A site that mixes greasy side chains with lysines and exposed backbone poses an awkward chemical problem: a binder has to cover the nonpolar surface without stranding the polar groups beside it. The target here, an SseB protein N-terminal domain-containing protein from Bacteroidota, offered such a mixture across its helices and a strand. All structures and outcomes below were computed by a structure prediction model rather than measured, and real binding may differ.

Target sequence: MNSSAHNDIDLLLEKAKSSGRNEDLSALWKAALSLPQWHFITQQTANIEDRKPAVGMVDNKPWVFLFTDRQRAQEYGRTVKDGGFVDESGNVMVISTDTQRAIDYLLALASQGVYGLRFNELNGWFSPIGNLPAIIKHVHKG

Starting design, a 71-residue minibinder: MKKKPKLYYEDGRLVLENVKDEEEAKKIVKEYLKKKGLNPLDNPNILINDDGEKFISFIDEDGDFLAFVKI

Each mutant was made from the running best and compared with it. Swaps were always in the binder, and target residues are marked as such.

## Mutant 1: position 23

Swapping glutamate 23 to glutamine left the score about level, so the starting design stayed. In the first helix, Glu23 had formed a salt bridge with target Lys61, whereas Gln23 made no lasting contact. Binder Lys26 also ceased to sit near that lysine, so losing a repulsion may have offset losing an attraction.

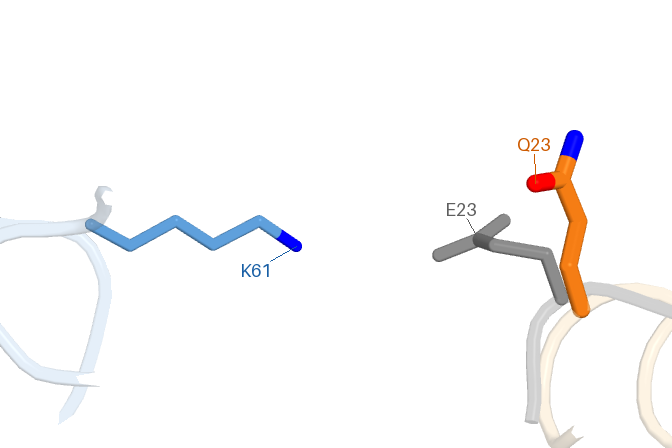
Glutamate 23 to glutamine beside target Lys61, with the old side chain gray, the new one orange and the target blue. The close-ups each come from a single predicted structure, whose polar contacts are dashed; a bond that most other predictions lack is treated as absent in the text.

## Mutant 2: positions 43, 67 and 68

Asparagine 43 to threonine, alanine 67 to leucine and phenylalanine 68 to threonine were together far inferior by the score. The binder could no longer be placed reliably. Loop residue Asn43 had contacted target Tyr115, Pro128 and Asn131. On the fifth strand, Ala67 had only grazed target Asn22, while Phe68 covered target Ala16, Gly20, Arg21 and Asn22. Losing that broad ring was one plausible cause.

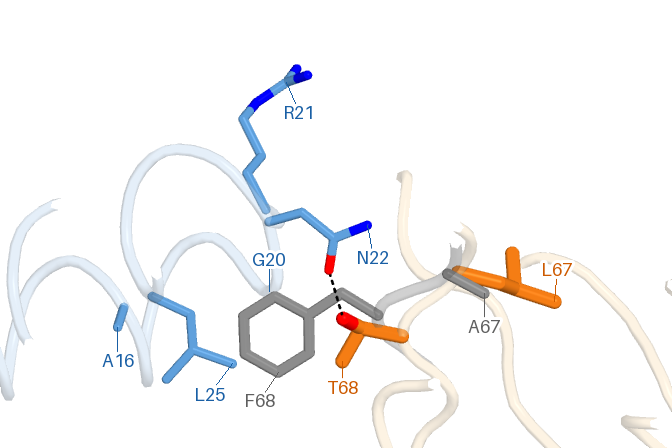
Phenylalanine 68 to threonine and alanine 67 to leucine, with target Ala16, Gly20, Arg21, Asn22 and Leu25.

## Mutant 3: positions 46, 59 and 60

This mutant combined isoleucine 46 to valine, isoleucine 59 to alanine and aspartate 60 to glutamate, and it scored as greatly inferior. No dependable complex emerged. Strand residues Ile46 and Ile59 had rested on target Phe126 and on target Ala134 and Ile135, respectively, while Asp60 was peripheral. Trimming both isoleucines may have loosened the nonpolar packing.

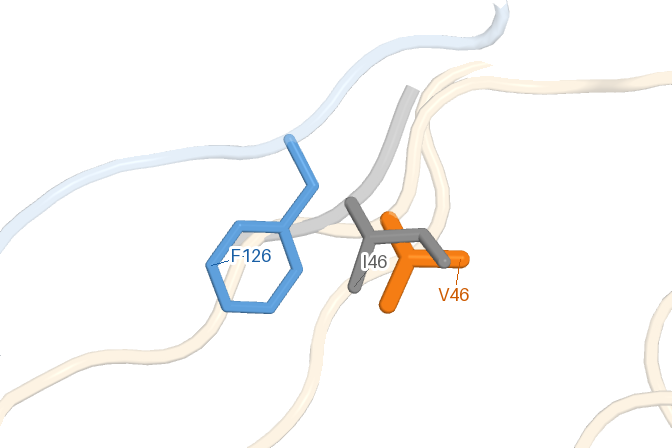
Isoleucine 46 to valine near target Phe126, with the mutant overlaid on the earlier pose.

## Mutant 4: positions 15 and 45

Valine 15 to isoleucine with asparagine 45 to threonine was far superior by the score and became the running best. Position 15, on the second strand, had no steady target contact in either form. On the third strand, Thr45 touched and hydrogen bonded to target Ser127 just as Asn45 had, so the contacts did not explain the gain. Threonine's branched side chain favors strand geometry and may have steadied this segment, but neither swap was tested alone.

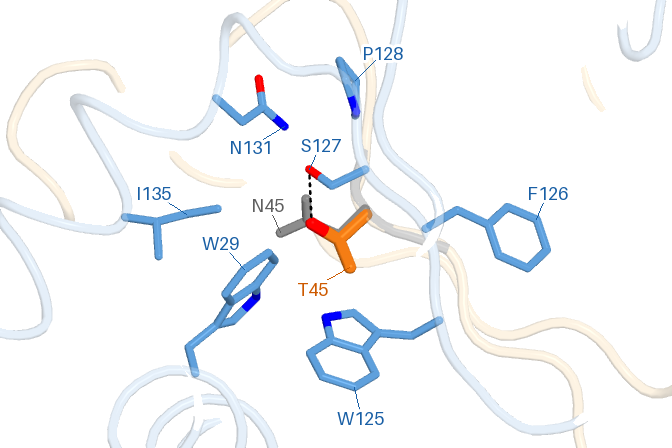
Asparagine 45 to threonine amid target residues including Trp125, Phe126, Ser127 and Pro128.

## Mutant 5: positions 13, 60 and 68

Arginine 13 to lysine, aspartate 60 to phenylalanine and phenylalanine 68 to alanine produced a much inferior score. The binder's placement became uncertain. Arg13 had hydrogen bonded to the backbone of target Ser18, and Asp60 had brushed target Ala134. Alanine could hardly replace the Phe68 ring against target Gly20, Arg21, Asn22 and Leu25, though the other swaps may have contributed.

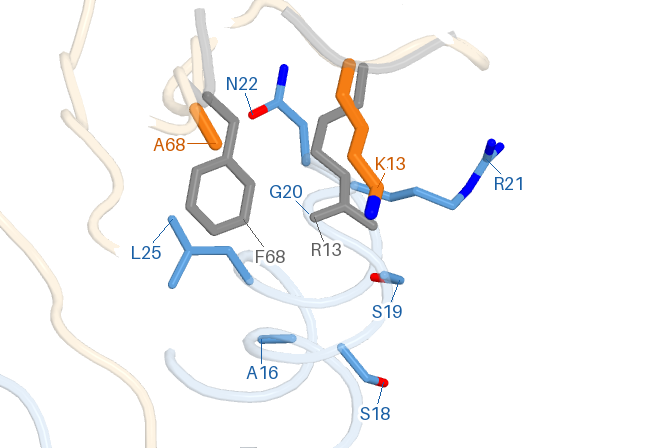
Arginine 13 to lysine and phenylalanine 68 to alanine, overlaid on the earlier pose near target Ser18 through Asn22.

## Mutant 6: positions 41, 43 and 63

With leucine 41 to tyrosine, asparagine 43 to threonine and glycine 63 to leucine, the design was far inferior by the score. These loop swaps left no trustworthy pose. Leu41 had leaned on target Asn131, while the backbones of Asn43 and Gly63 hydrogen bonded to target Asn131 and His138, respectively. Glycine permits turns that leucine resists, so a distorted loop was one possibility.

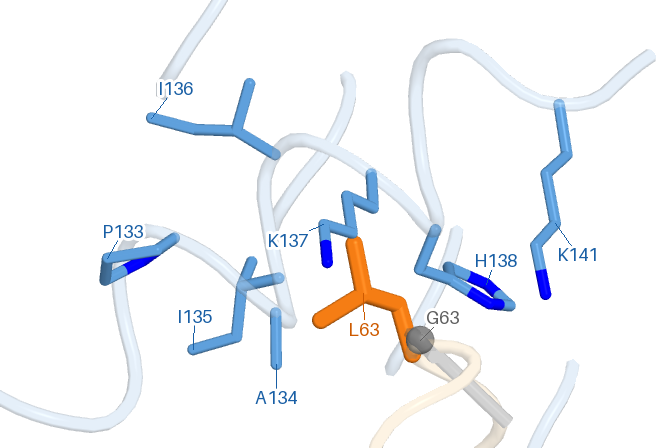
Glycine 63 to leucine, overlaid on the earlier pose beside target Pro133 through His138 and Lys141.

## Mutant 7: position 47

The single swap of leucine 47 to alanine scored as greatly inferior. From the third strand, Leu47 had reached target Ala16, Lys17 and Leu25, but Ala47 merely skimmed target Gly124, Trp125 and Phe126. The backbone of neighboring Ile48 also lost its hydrogen bond to target Lys17. Leucine's nonpolar reach apparently anchored this strand against the target's helices.

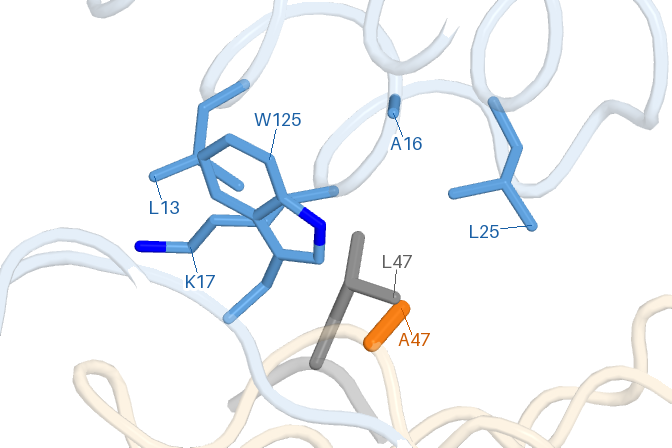
Leucine 47 to alanine among target Leu13, Ala16, Lys17, Leu25 and Trp125.

## Mutant 8: position 48

Isoleucine 48 to proline was superior by the score and was carried forward. Like isoleucine, Pro48 lay against target Phe126 and hydrogen bonded through its backbone to target Lys17. Elsewhere, binder Asp50 no longer sat near the like charge of target Glu14. Proline often disrupts strands, but here its ring may have fixed a useful backbone shape while preserving nonpolar contact.

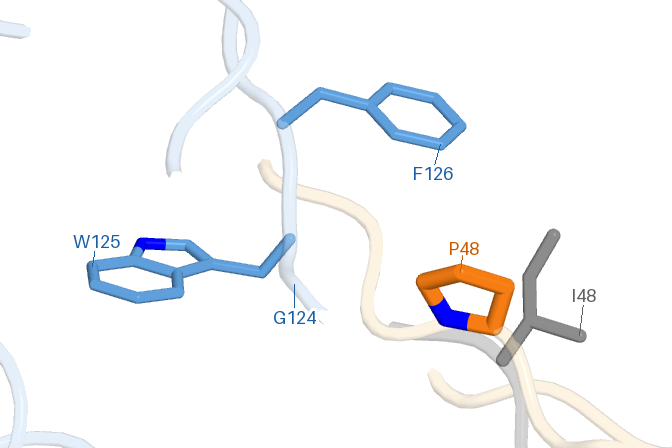
Isoleucine 48 to proline beside target Gly124, Trp125 and Phe126.

## Mutant 9: positions 47 and 63

Pairing leucine 47 to valine with glycine 63 to valine gave a far inferior score. The prediction settled on no reliable arrangement. Leu47 had nestled among target Leu13, Lys17, Leu25 and Trp125, and the Gly63 backbone had bonded to target His138. Valine may have been too short at the first site, too restrictive at the second, or both.

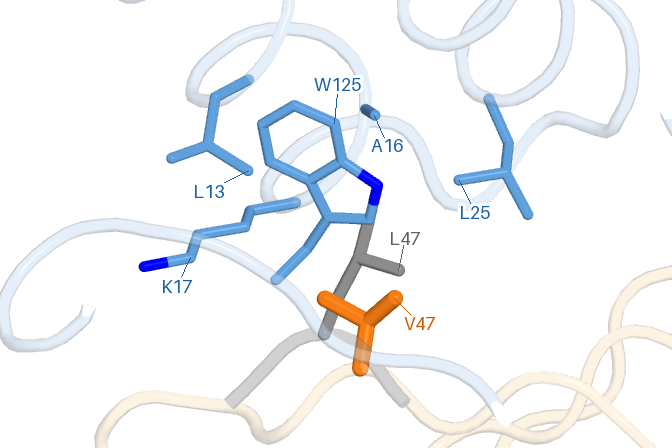
Leucine 47 to valine with target Leu13, Ala16, Lys17, Leu25 and Trp125.

## Mutant 10: positions 45, 47 and 65

Threonine 45 to lysine, leucine 47 to aspartate and phenylalanine 65 to leucine made a mutant that was much inferior by the score. Its docking was unresolved. Thr45 had bonded to target Ser127, and loop residue Phe65 had spread over target Asn22, Leu25, Ser26 and His138. Burying a carboxylate in Leu47's largely nonpolar niche would probably be costly, although no swap could be singled out.

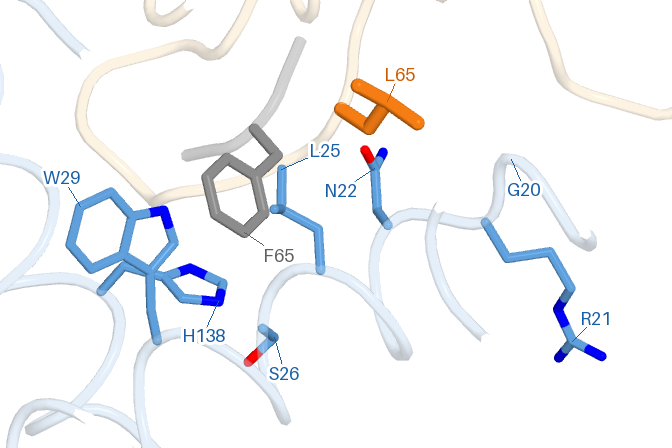
Phenylalanine 65 to leucine, overlaid on the earlier pose near target Asn22, Leu25, Ser26 and His138.

## Mutant 11: positions 13, 34 and 49

Arginine 13 to lysine, lysine 34 to arginine and asparagine 49 to lysine produced a superior score, and all three entered the running best. Lys13 kept arginine's hydrogen bond to the target Ser18 backbone and its contact with target Ser19, though not with Gly20. Helical position 34 had no steady contact either way. Where Asn49 had only grazed target Lys17, Lys49 lay against it and hydrogen bonded to its backbone. That longer reach was a plausible, unisolated source of the gain.

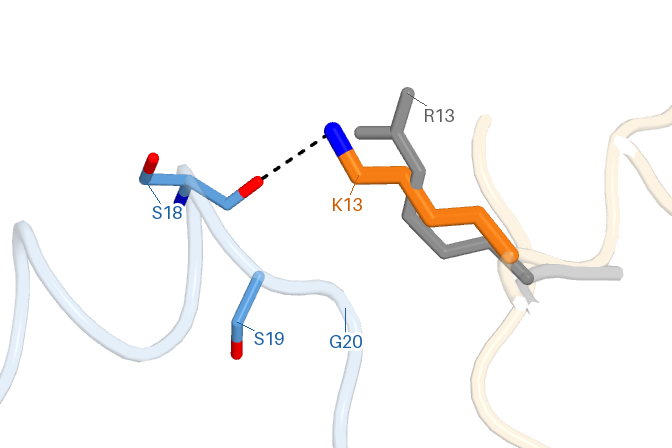
Arginine 13 to lysine next to target Ser18, Ser19 and Gly20.

## Mutant 12: positions 57, 62 and 65

Combining serine 57 to aspartate, aspartate 62 to alanine and phenylalanine 65 to leucine proved far inferior by the score. No convincing complex was predicted. Ser57, on the fourth strand, had lightly touched target Leu25, and the Asp62 backbone had bonded to target Lys141. A new charge beside that leucine, or the loss of the Phe65 ring covering it, could have been responsible.

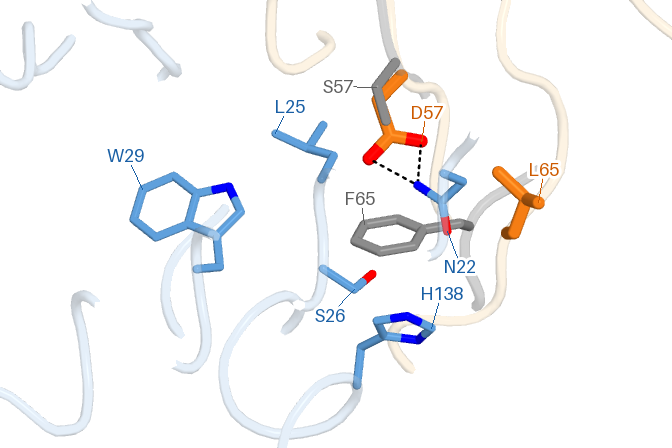
Phenylalanine 65 to leucine and serine 57 to aspartate, with target Asn22, Leu25, Ser26, Trp29 and His138.

## Mutant 13: position 48

Changing proline 48 to alanine left the design greatly inferior by the score. Ala48 kept the backbone hydrogen bond to target Lys17 but lost the packing against target Phe126, and binder Lys49 lost its bond to the target backbone. Both isoleucine and proline had reached that aromatic residue, which suggested that a methyl group was too small.

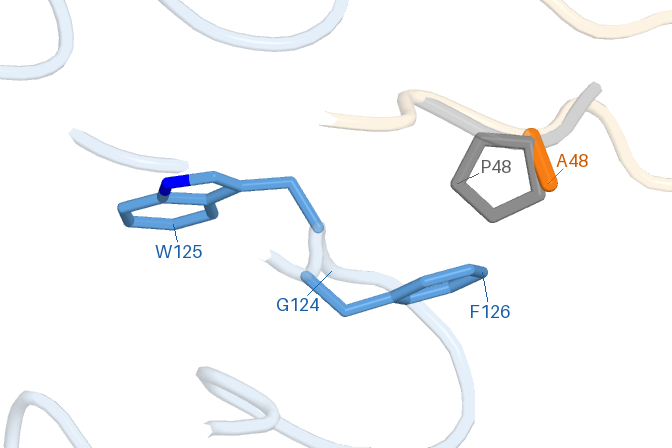
Proline 48 to alanine beside target Gly124, Trp125 and Phe126.

## Mutant 14: position 23

Glutamate 23 to aspartate scored as essentially unchanged and was not kept. Glu23 by now only brushed target Lys61, and the shorter Asp23 made no steady contact. As with glutamine earlier, this position seemed to contribute little.

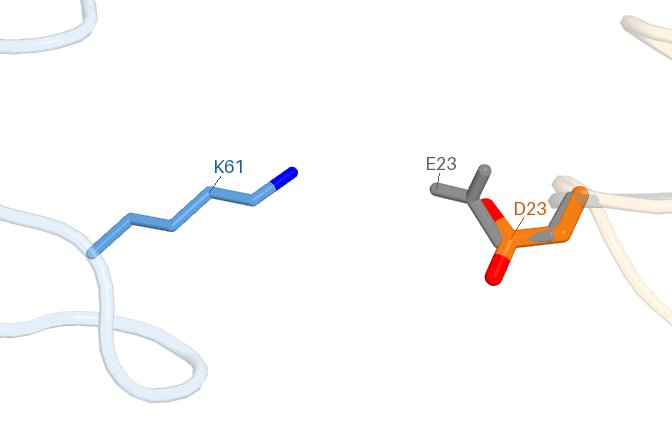
Glutamate 23 to aspartate near target Lys61.

## Mutant 15: position 46

Isoleucine 46 to alanine was inferior by the score. Ala46 still touched target Phe126 and retained the backbone-to-backbone hydrogen bond with it, while binder Leu47 gained contact with target Ala16. The contacts alone did not explain the decline, but alanine buries less surface and favors strands less than isoleucine does.

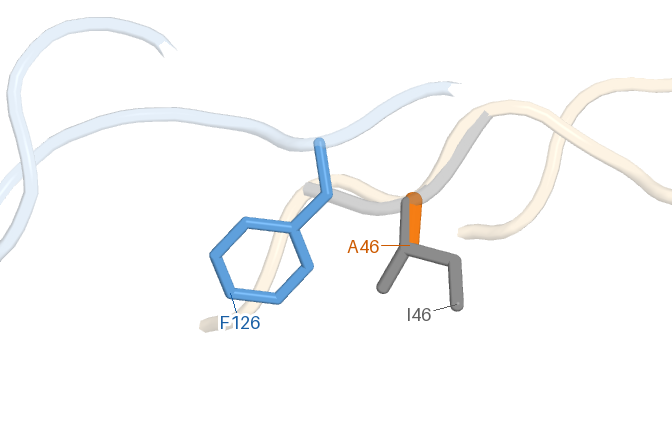
Isoleucine 46 to alanine against target Phe126.

## Mutant 16: positions 44 and 61

Proline 44 to asparagine with glutamate 61 to aspartate came out far inferior by the score. Position 44 still skimmed target Phe126, Ser127, Pro128 and Asn131, and position 61 kept its backbone bond to target Lys137. Binder Thr45 and Leu47 even gained contacts with target Trp29 and Ala16, respectively. Nothing at the interface accounted for the drop, which may have reflected altered loop conformations.

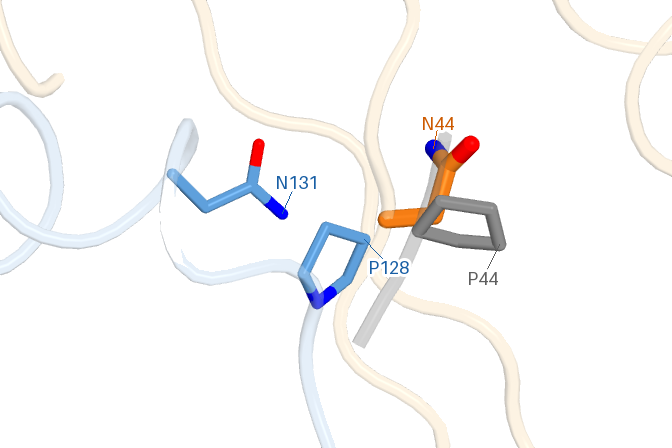
Proline 44 to asparagine near target Pro128 and Asn131.

## Mutant 17: positions 60 and 61

Aspartate 60 to tyrosine and glutamate 61 to glutamine yielded a much inferior score. The binder had no reliable position on the target. Asp60 had grazed target Ala134, and the Glu61 backbone had bonded to target Lys137. Removing both negative charges may have reshaped the loop or reduced its expected attraction to the target's lysines.

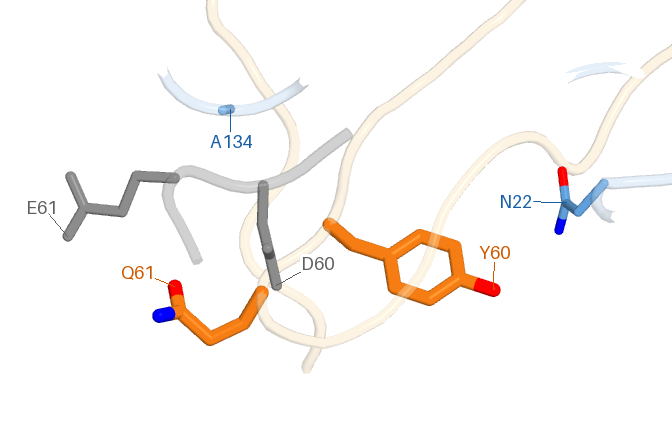
Glutamate 61 to glutamine and aspartate 60 to tyrosine, overlaid on the earlier pose with target Asn22 and Ala134.

## What the predictions favored

The overall best was mutant 11, far superior to the start by the score and with a confidently predicted interface. It carried arginine 13 to lysine, valine 15 to isoleucine, lysine 34 to arginine, asparagine 45 to threonine, isoleucine 48 to proline and asparagine 49 to lysine.

Final sequence: MKKKPKLYYEDGKLILENVKDEEEAKKIVKEYLRKKGLNPLDNPTILPKDDGEKFISFIDEDGDFLAFVKI

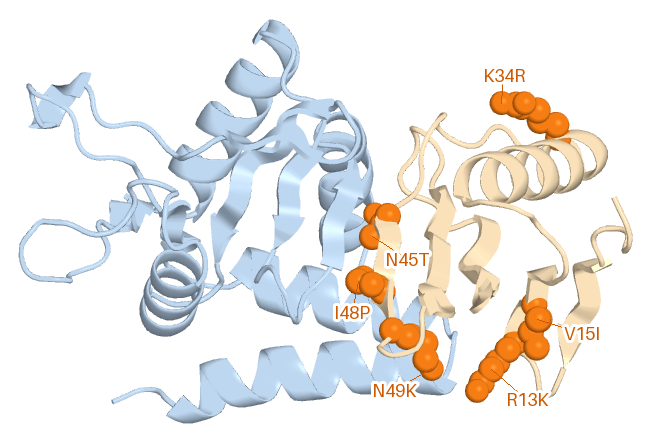
The whole final complex, with the target pale blue, the binder pale orange and side chains that differ from the start as orange spheres.

The clearest preferences lay on the binder's third strand, which paired with the backbone of target Phe126. Single swaps favored isoleucine at 46 and proline at 48 against that residue, with leucine at 47 reaching toward target Leu13, Lys17, Leu25 and Trp125. Threonine at 45 and lysine at 49 supplied flanking hydrogen bonds, although each arrived alongside other swaps.

Less directly, the predictions favored aromatic rings at binder positions 65 and 68 over target Asn22 and Leu25, a bulky nonpolar residue at 59, and an acidic loop from 60 to 64, with Gly63 intact, facing target Lys137, His138 and Lys141. Binder position 23 tolerated both replacements tried. The predictions argued chiefly against shrinking positions 46 to 48 to alanine and, more tentatively, against placing negative charge near target Leu25 or disturbing the binder's contact loops.